# Exploring a nanobody interface on CheY, one side chain at a time

A single phenylalanine supplies the only aromatic ring in this binding site, sitting on a helix among aliphatic and charged neighbours. The target is CheY, or a CheY-like receiver domain, from Pseudomonadota, and the binder is a nanobody. Every structure and every effect on binding described here is a computer prediction, with nothing measured in the lab.

Target sequence: MASPAKALNGLRILVVEDNFLAAEVIRVVLEDNGYTVVGPVGRVDDGVRLAEAEALDGAVLDVNLNGDRCFPIAETLRGRGVPFMFLTGYDSSSIPAELRDTQRLGKPILEQQLIDAIGDLLAG

Starting nanobody: QVQLQESGGGLVMTGGSLRLSCAVSGRTTKFLISAWFRQAPGKEREFVSGMILNGRRTYSADSVKDRFTISRDKTKNTVYLQMNSLKPEDTAVYYCAATTAIYSNTIDDPELYDYWGQGTQVTVSS

Residues are numbered sequentially along each chain, without an antibody numbering scheme. Each step makes one change to the current lead, the best design so far, and is compared with it.

## Step 1: serine 104 to aspartate

Changing serine 104 to aspartate in the nanobody's CDR3 is predicted to improve binding. The serine hydrogen bonds to target Lys107 and has a backbone hydrogen bond with target Asn19. Aspartate keeps the backbone bond, lies against Lys107 and forms a salt bridge with it, while nanobody Arg56 gains contact with target Val28.

The new charge pair apparently outweighs any repulsion from the target's nearby Glu17 and Asp62. This design becomes the current lead.

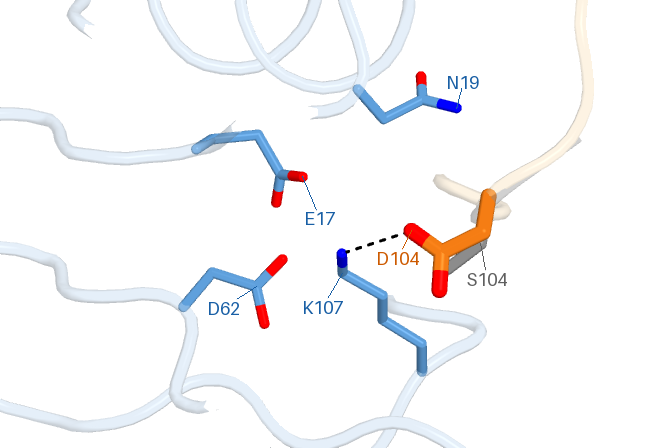
Serine 104 to aspartate, with the old side chain in gray, the new one in orange, and target Glu17, Asn19, Asp62 and Lys107 in blue. These views use one predicted model apiece and draw its polar contacts as dashes; a bond that most other predictions lack is treated as absent in the text.

## Step 2: leucine 32 to glutamate

With leucine 32 changed to glutamate in CDR1, the design ranks far lower. The leucine rests against target Val25 and Glu111, whereas the variant cannot be placed on the target with any confidence. A plausible reason is that a carboxylate suits neither a greasy valine nor another acid. Leucine stays.

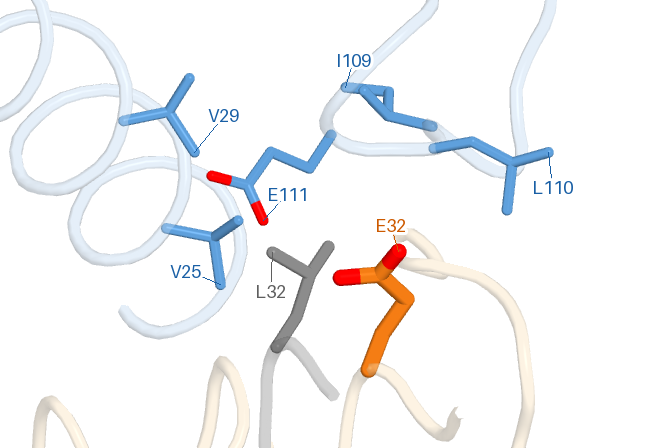
Leucine 32 to glutamate, shown with target Val25, Val29, Ile109, Leu110 and Glu111.

## Step 3: isoleucine 102 to methionine

In CDR3, isoleucine 102 to methionine is predicted to be neutral. Both residues nestle against target Ala22, Val25 and Ile109, and both make a backbone-to-backbone hydrogen bond with Ile109. The longer methionine also reaches target Ile26, to no evident advantage. Either hydrophobic shape seems to serve, and the lead keeps isoleucine.

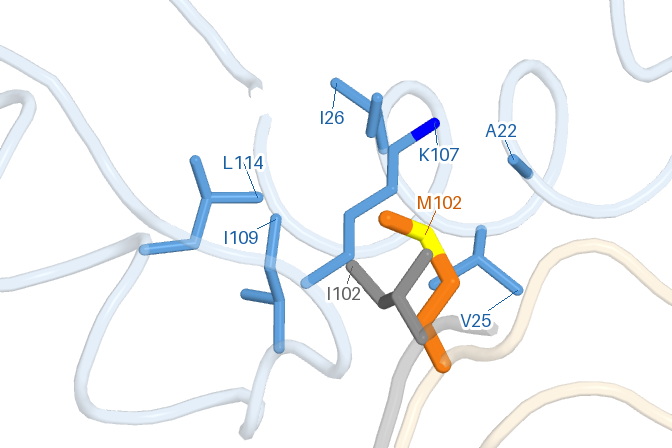
Isoleucine 102 to methionine among target Ala22, Val25, Ile26 and Ile109.

## Step 4: leucine 53 to lysine

The CDR2 change of leucine 53 to lysine is superior by the score. Leucine offers only a hydrophobic contact with target Val28. Lysine preserves that contact and adds salt bridges to target Asp32 and Glu111, although nanobody Lys30 loses its own bridge to Glu111.

Lysine probably fits because its hydrocarbon stem can cover the valine while its charged tip reaches the acids. The change is carried forward.

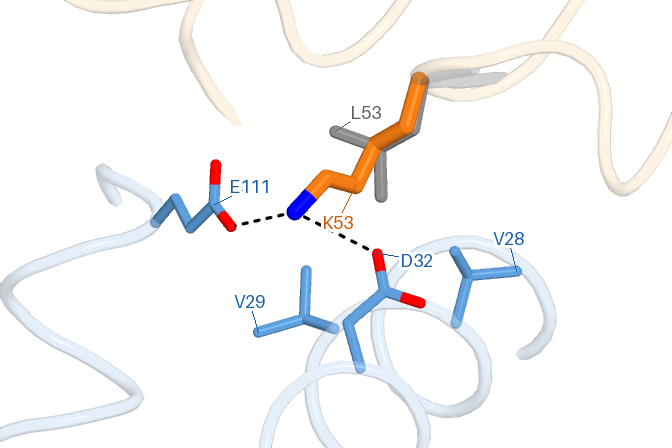
Leucine 53 to lysine, alongside target Val28, Asp32 and Glu111.

## Step 5: arginine 57 to serine

Arginine 57 to serine, also in CDR2, ranks about level with the current lead. Arginine forms a salt bridge with target Glu24 but sits near the like charge of target Arg27. Serine hydrogen bonds to Glu24 instead, and nanobody Arg56 now lies close to Arg27. Attraction and repulsion may roughly cancel here, leaving little to lose or gain. Arginine remains.

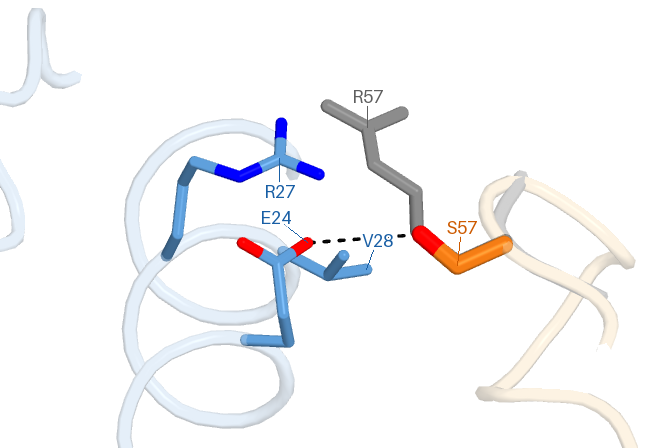
Arginine 57 to serine, facing target Glu24, Arg27 and Val28.

## Step 6: leucine 32 to threonine

Changing leucine 32 to threonine is predicted to impair binding. Threonine still touches target Val25 but no longer meets Glu111, and nanobody Lys53 loses its salt bridge to target Asp32.

New contacts elsewhere, from nanobody Ile102 to target Ile26 and nanobody Leu112 to target Leu21, do not compensate. The shorter, more polar side chain probably fills this spot less well, so the lead retains leucine.

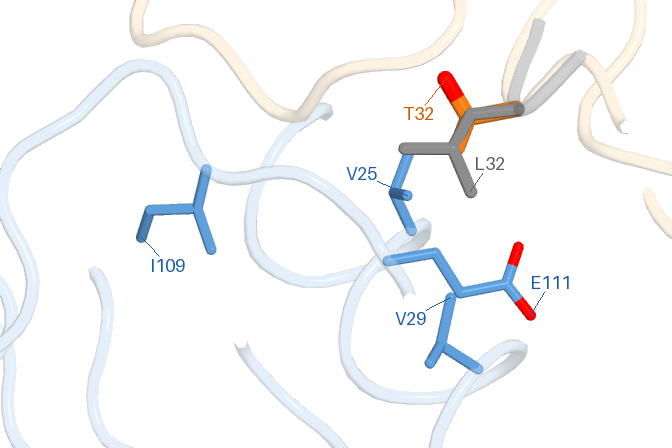
Leucine 32 to threonine, near target Val25, Val29, Ile109 and Glu111.

## Step 7: tyrosine 103 to arginine

Back in CDR3, tyrosine 103 to arginine ranks higher. The old and new side chains both lie against target Pro108, and no salt bridge appears, so the contacts do not explain the gain. Longer-range attraction to an acidic target is one possibility, though only a guess. Arg103 joins Asp104 and Lys53 in the current lead.

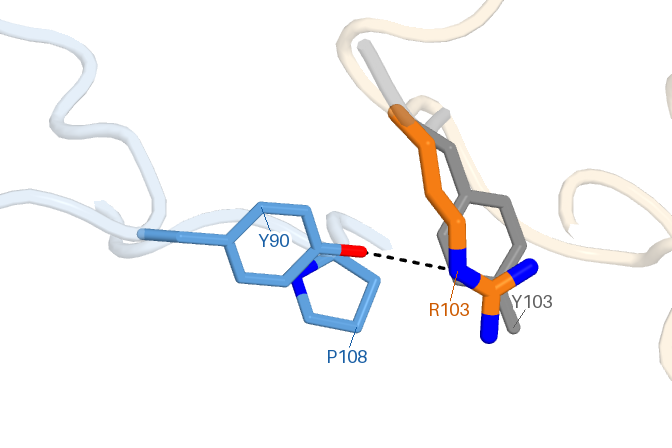
Tyrosine 103 to arginine, with target Tyr90 and Pro108.

## Step 8: asparagine 105 to arginine

The predicted effect of asparagine 105 to arginine in CDR3 is neutral. This position hydrogen bonds to target Asn19 through the backbone, and arginine keeps that bond without adding a partner of its own. Nanobody Leu112 picks up a contact with target Leu21, but the lead stays as it is.

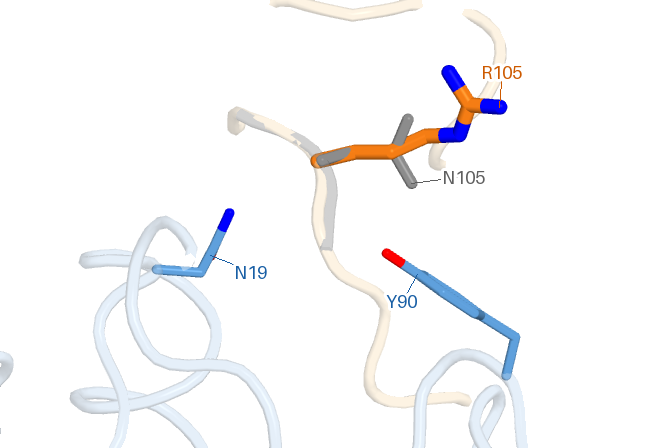
Asparagine 105 to arginine, next to target Asn19 and Tyr90.

## Step 9: leucine 32 to histidine

Leucine 32 to histidine is inferior by the score. Where leucine meets target Val25 and Glu111, histidine finds no consistent partner. The losses spread to CDR2: nanobody Ile52 leaves target Val28, and nanobody Arg56 and Arg57 lose their salt bridges to target Asp32 and Glu24, respectively.

As with glutamate and threonine, a more polar residue seems a poor substitute for leucine's hydrophobic fit. The change is dropped.

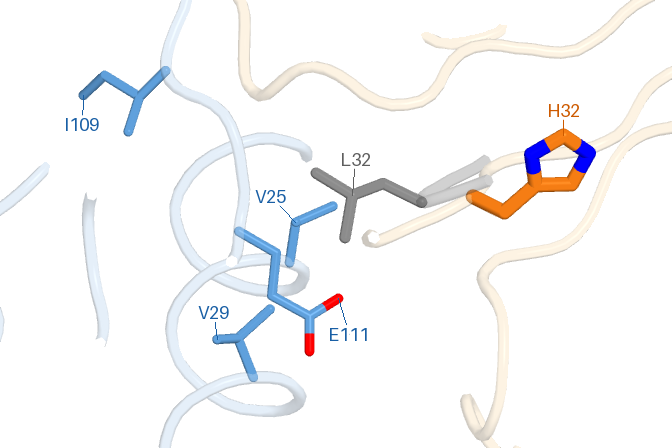
Leucine 32 to histidine, shown with target Val25, Val29, Ile109 and Glu111.

## Step 10: asparagine 105 to tryptophan

The design with asparagine 105 changed to tryptophan ranks lower. The backbone bond to target Asn19 survives, and nanobody Leu112 again touches target Leu21, just as with arginine. These contacts leave the drop unexplained, although a bulky ring with no partner may be awkward for the loop. Asparagine is kept.

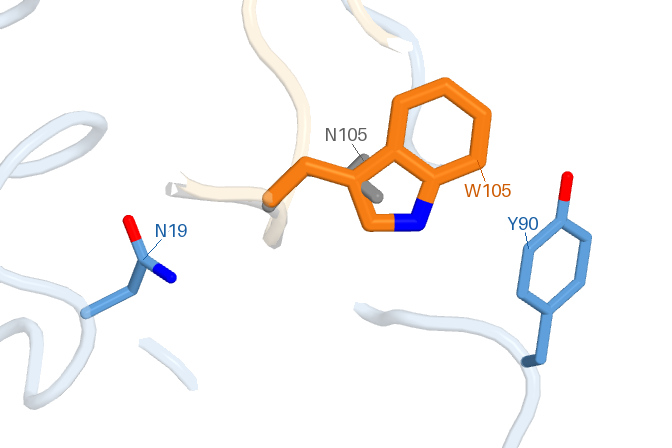
Asparagine 105 to tryptophan, beside target Asn19 and Tyr90.

## Step 11: arginine 103 to leucine

Arginine 103 to leucine is predicted to be deleterious. Leucine sits against target Pro108 as arginine does, so no lost contact accounts for the result. Hydrophobic contact with the proline is apparently not all that matters, and arginine stays in the lead.

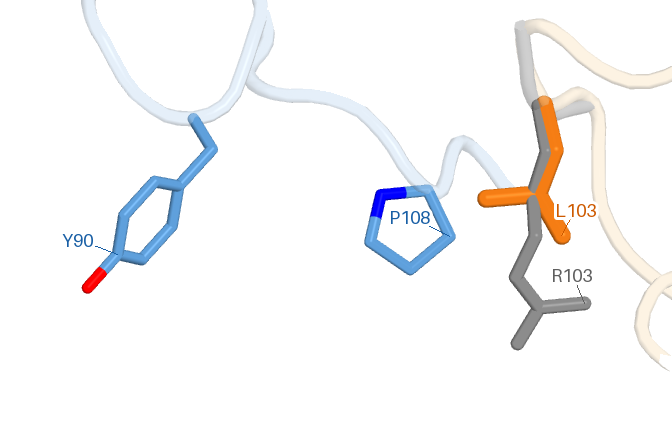
Arginine 103 to leucine, with target Tyr90 and Pro108.

## Step 12: arginine 103 to phenylalanine

By the score, arginine 103 to phenylalanine is inferior to the current lead. Aromatic rings often stack well on proline, and this one does take over the contact with target Pro108. Yet tyrosine, leucine and phenylalanine all trail arginine with the same partner, which suggests that charge or flexibility matters here. Arginine is retained.

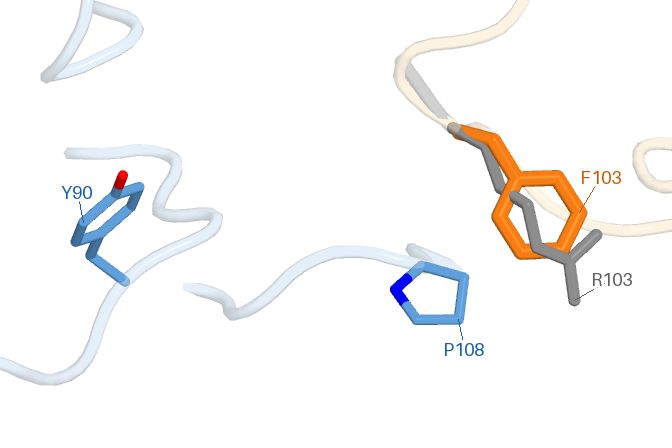
Arginine 103 to phenylalanine, near target Tyr90 and Pro108.

## Step 13: arginine 57 to leucine

Changing arginine 57 to leucine leaves the ranking essentially unchanged. Leucine simply leans on target Glu24, giving up both the salt bridge and the unfavorable approach to target Arg27. Charged, polar and hydrophobic residues all fare alike here, so the bridge probably contributes little on balance. The lead keeps arginine.

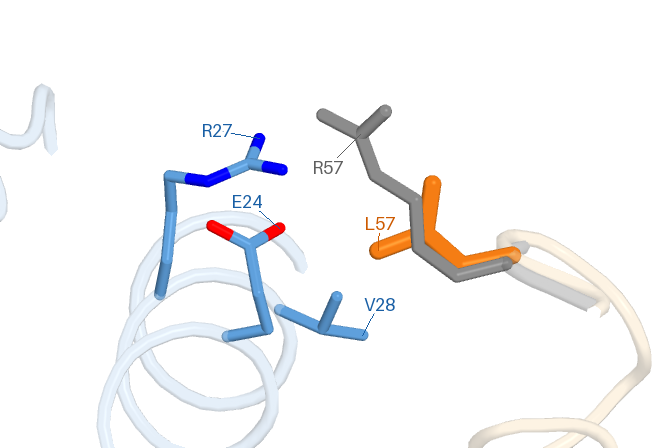
Arginine 57 to leucine, opposite target Glu24, Arg27 and Val28.

## Step 14: isoleucine 33 to arginine

In CDR1, isoleucine 33 to arginine is predicted to impair binding severely. Arginine touches the same target residues as isoleucine, Leu21 and Val25, but CDR3 suffers: nanobody Ile102 loses target Ala22, and nanobody Asn105 loses its backbone bond to target Asn19.

A long, charged side chain on this hydrophobic patch, with no target acid to pair with, probably unsettles the neighbouring loop. Isoleucine remains.

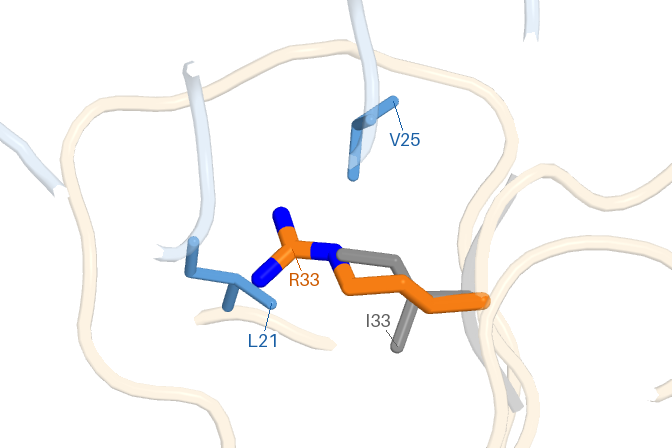
Isoleucine 33 to arginine, against target Leu21 and Val25.

## Step 15: asparagine 105 to aspartate

Asparagine 105 to aspartate is neither superior nor inferior by the score. The backbone bond to target Asn19 holds, and nanobody Asp104 now also rests against Asn19. Target Leu21 gains nanobody Leu112 as a partner but loses nanobody Ile52. Since arginine is also neutral, charge seems unimportant at position 105. The change is not adopted.

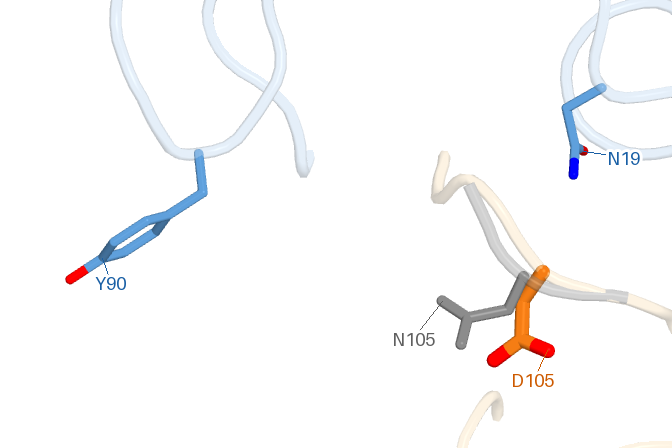
Asparagine 105 to aspartate, with target Asn19 and Tyr90.

## Step 16: isoleucine 107 to tyrosine

Isoleucine 107 to tyrosine, in the nanobody's CDR3, ranks about the same as the current lead. Isoleucine sits against target Leu21, while tyrosine only grazes it. That contact may be dispensable because nanobody Ile33 and Ile52 also cover Leu21. Isoleucine stays.

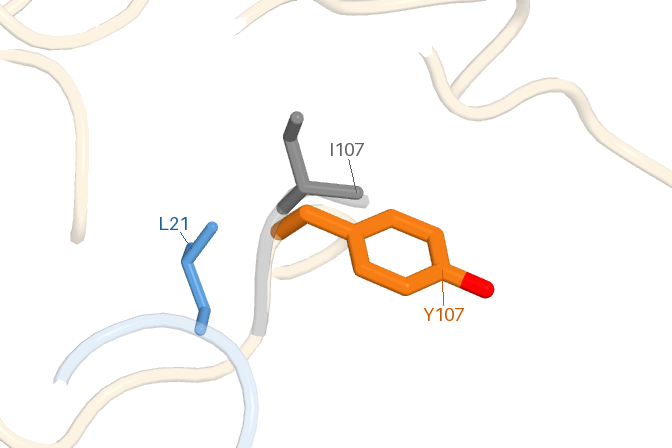
Isoleucine 107 to tyrosine, beside target Leu21.

## The resulting design

The best design overall is the one from step 7, combining serine 104 to aspartate, leucine 53 to lysine and tyrosine 103 to arginine. It ranks far higher than the starting nanobody, and its interface is predicted with confidence.

Final nanobody: QVQLQESGGGLVMTGGSLRLSCAVSGRTTKFLISAWFRQAPGKEREFVSGMIKNGRRTYSADSVKDRFTISRDKTKNTVYLQMNSLKPEDTAVYYCAATTAIRDNTIDDPELYDYWGQGTQVTVSS

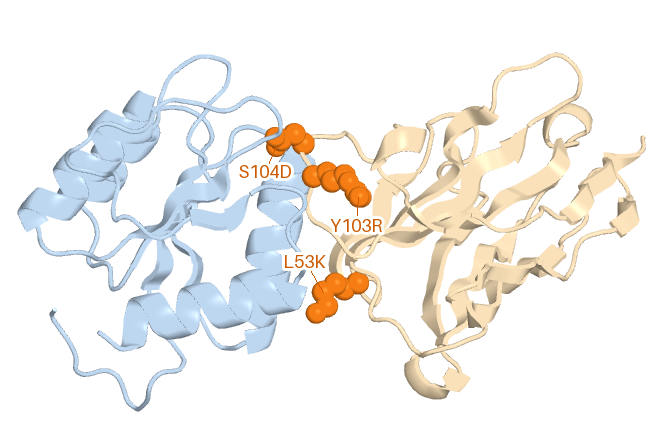
The final complex, with the target in pale blue, the nanobody in pale orange and the changed side chains as orange spheres.

## What this target wants

The predictions favor hydrophobic cover for the target helix bearing Leu21, Ala22 and Val25. That means leucine at nanobody position 32, isoleucine at 33, and isoleucine or methionine at 102, whose backbone pairs with target Ile109. Nanobody Ile52 adds to this cover and Tyr59 meets the target's Phe20, though neither is varied here.

Around that core, they favor charges with suitable partners: nanobody Asp104 for target Lys107, and nanobody Lys53 for target Asp32 and Glu111. The untested nanobody Arg56 bridges to target Glu31 and Asp32. Arginine is also preferred at 103, against target Pro108, for reasons the contacts do not reveal.

Nanobody positions 57 and 107 tolerate the alternatives tried, and 105 accepts either charge. The predictions argue against tryptophan at 105, tyrosine, leucine or phenylalanine at 103, and polar residues at 32. Most strongly, they disfavor charge in the hydrophobic core, whether glutamate at 32 or arginine at 33.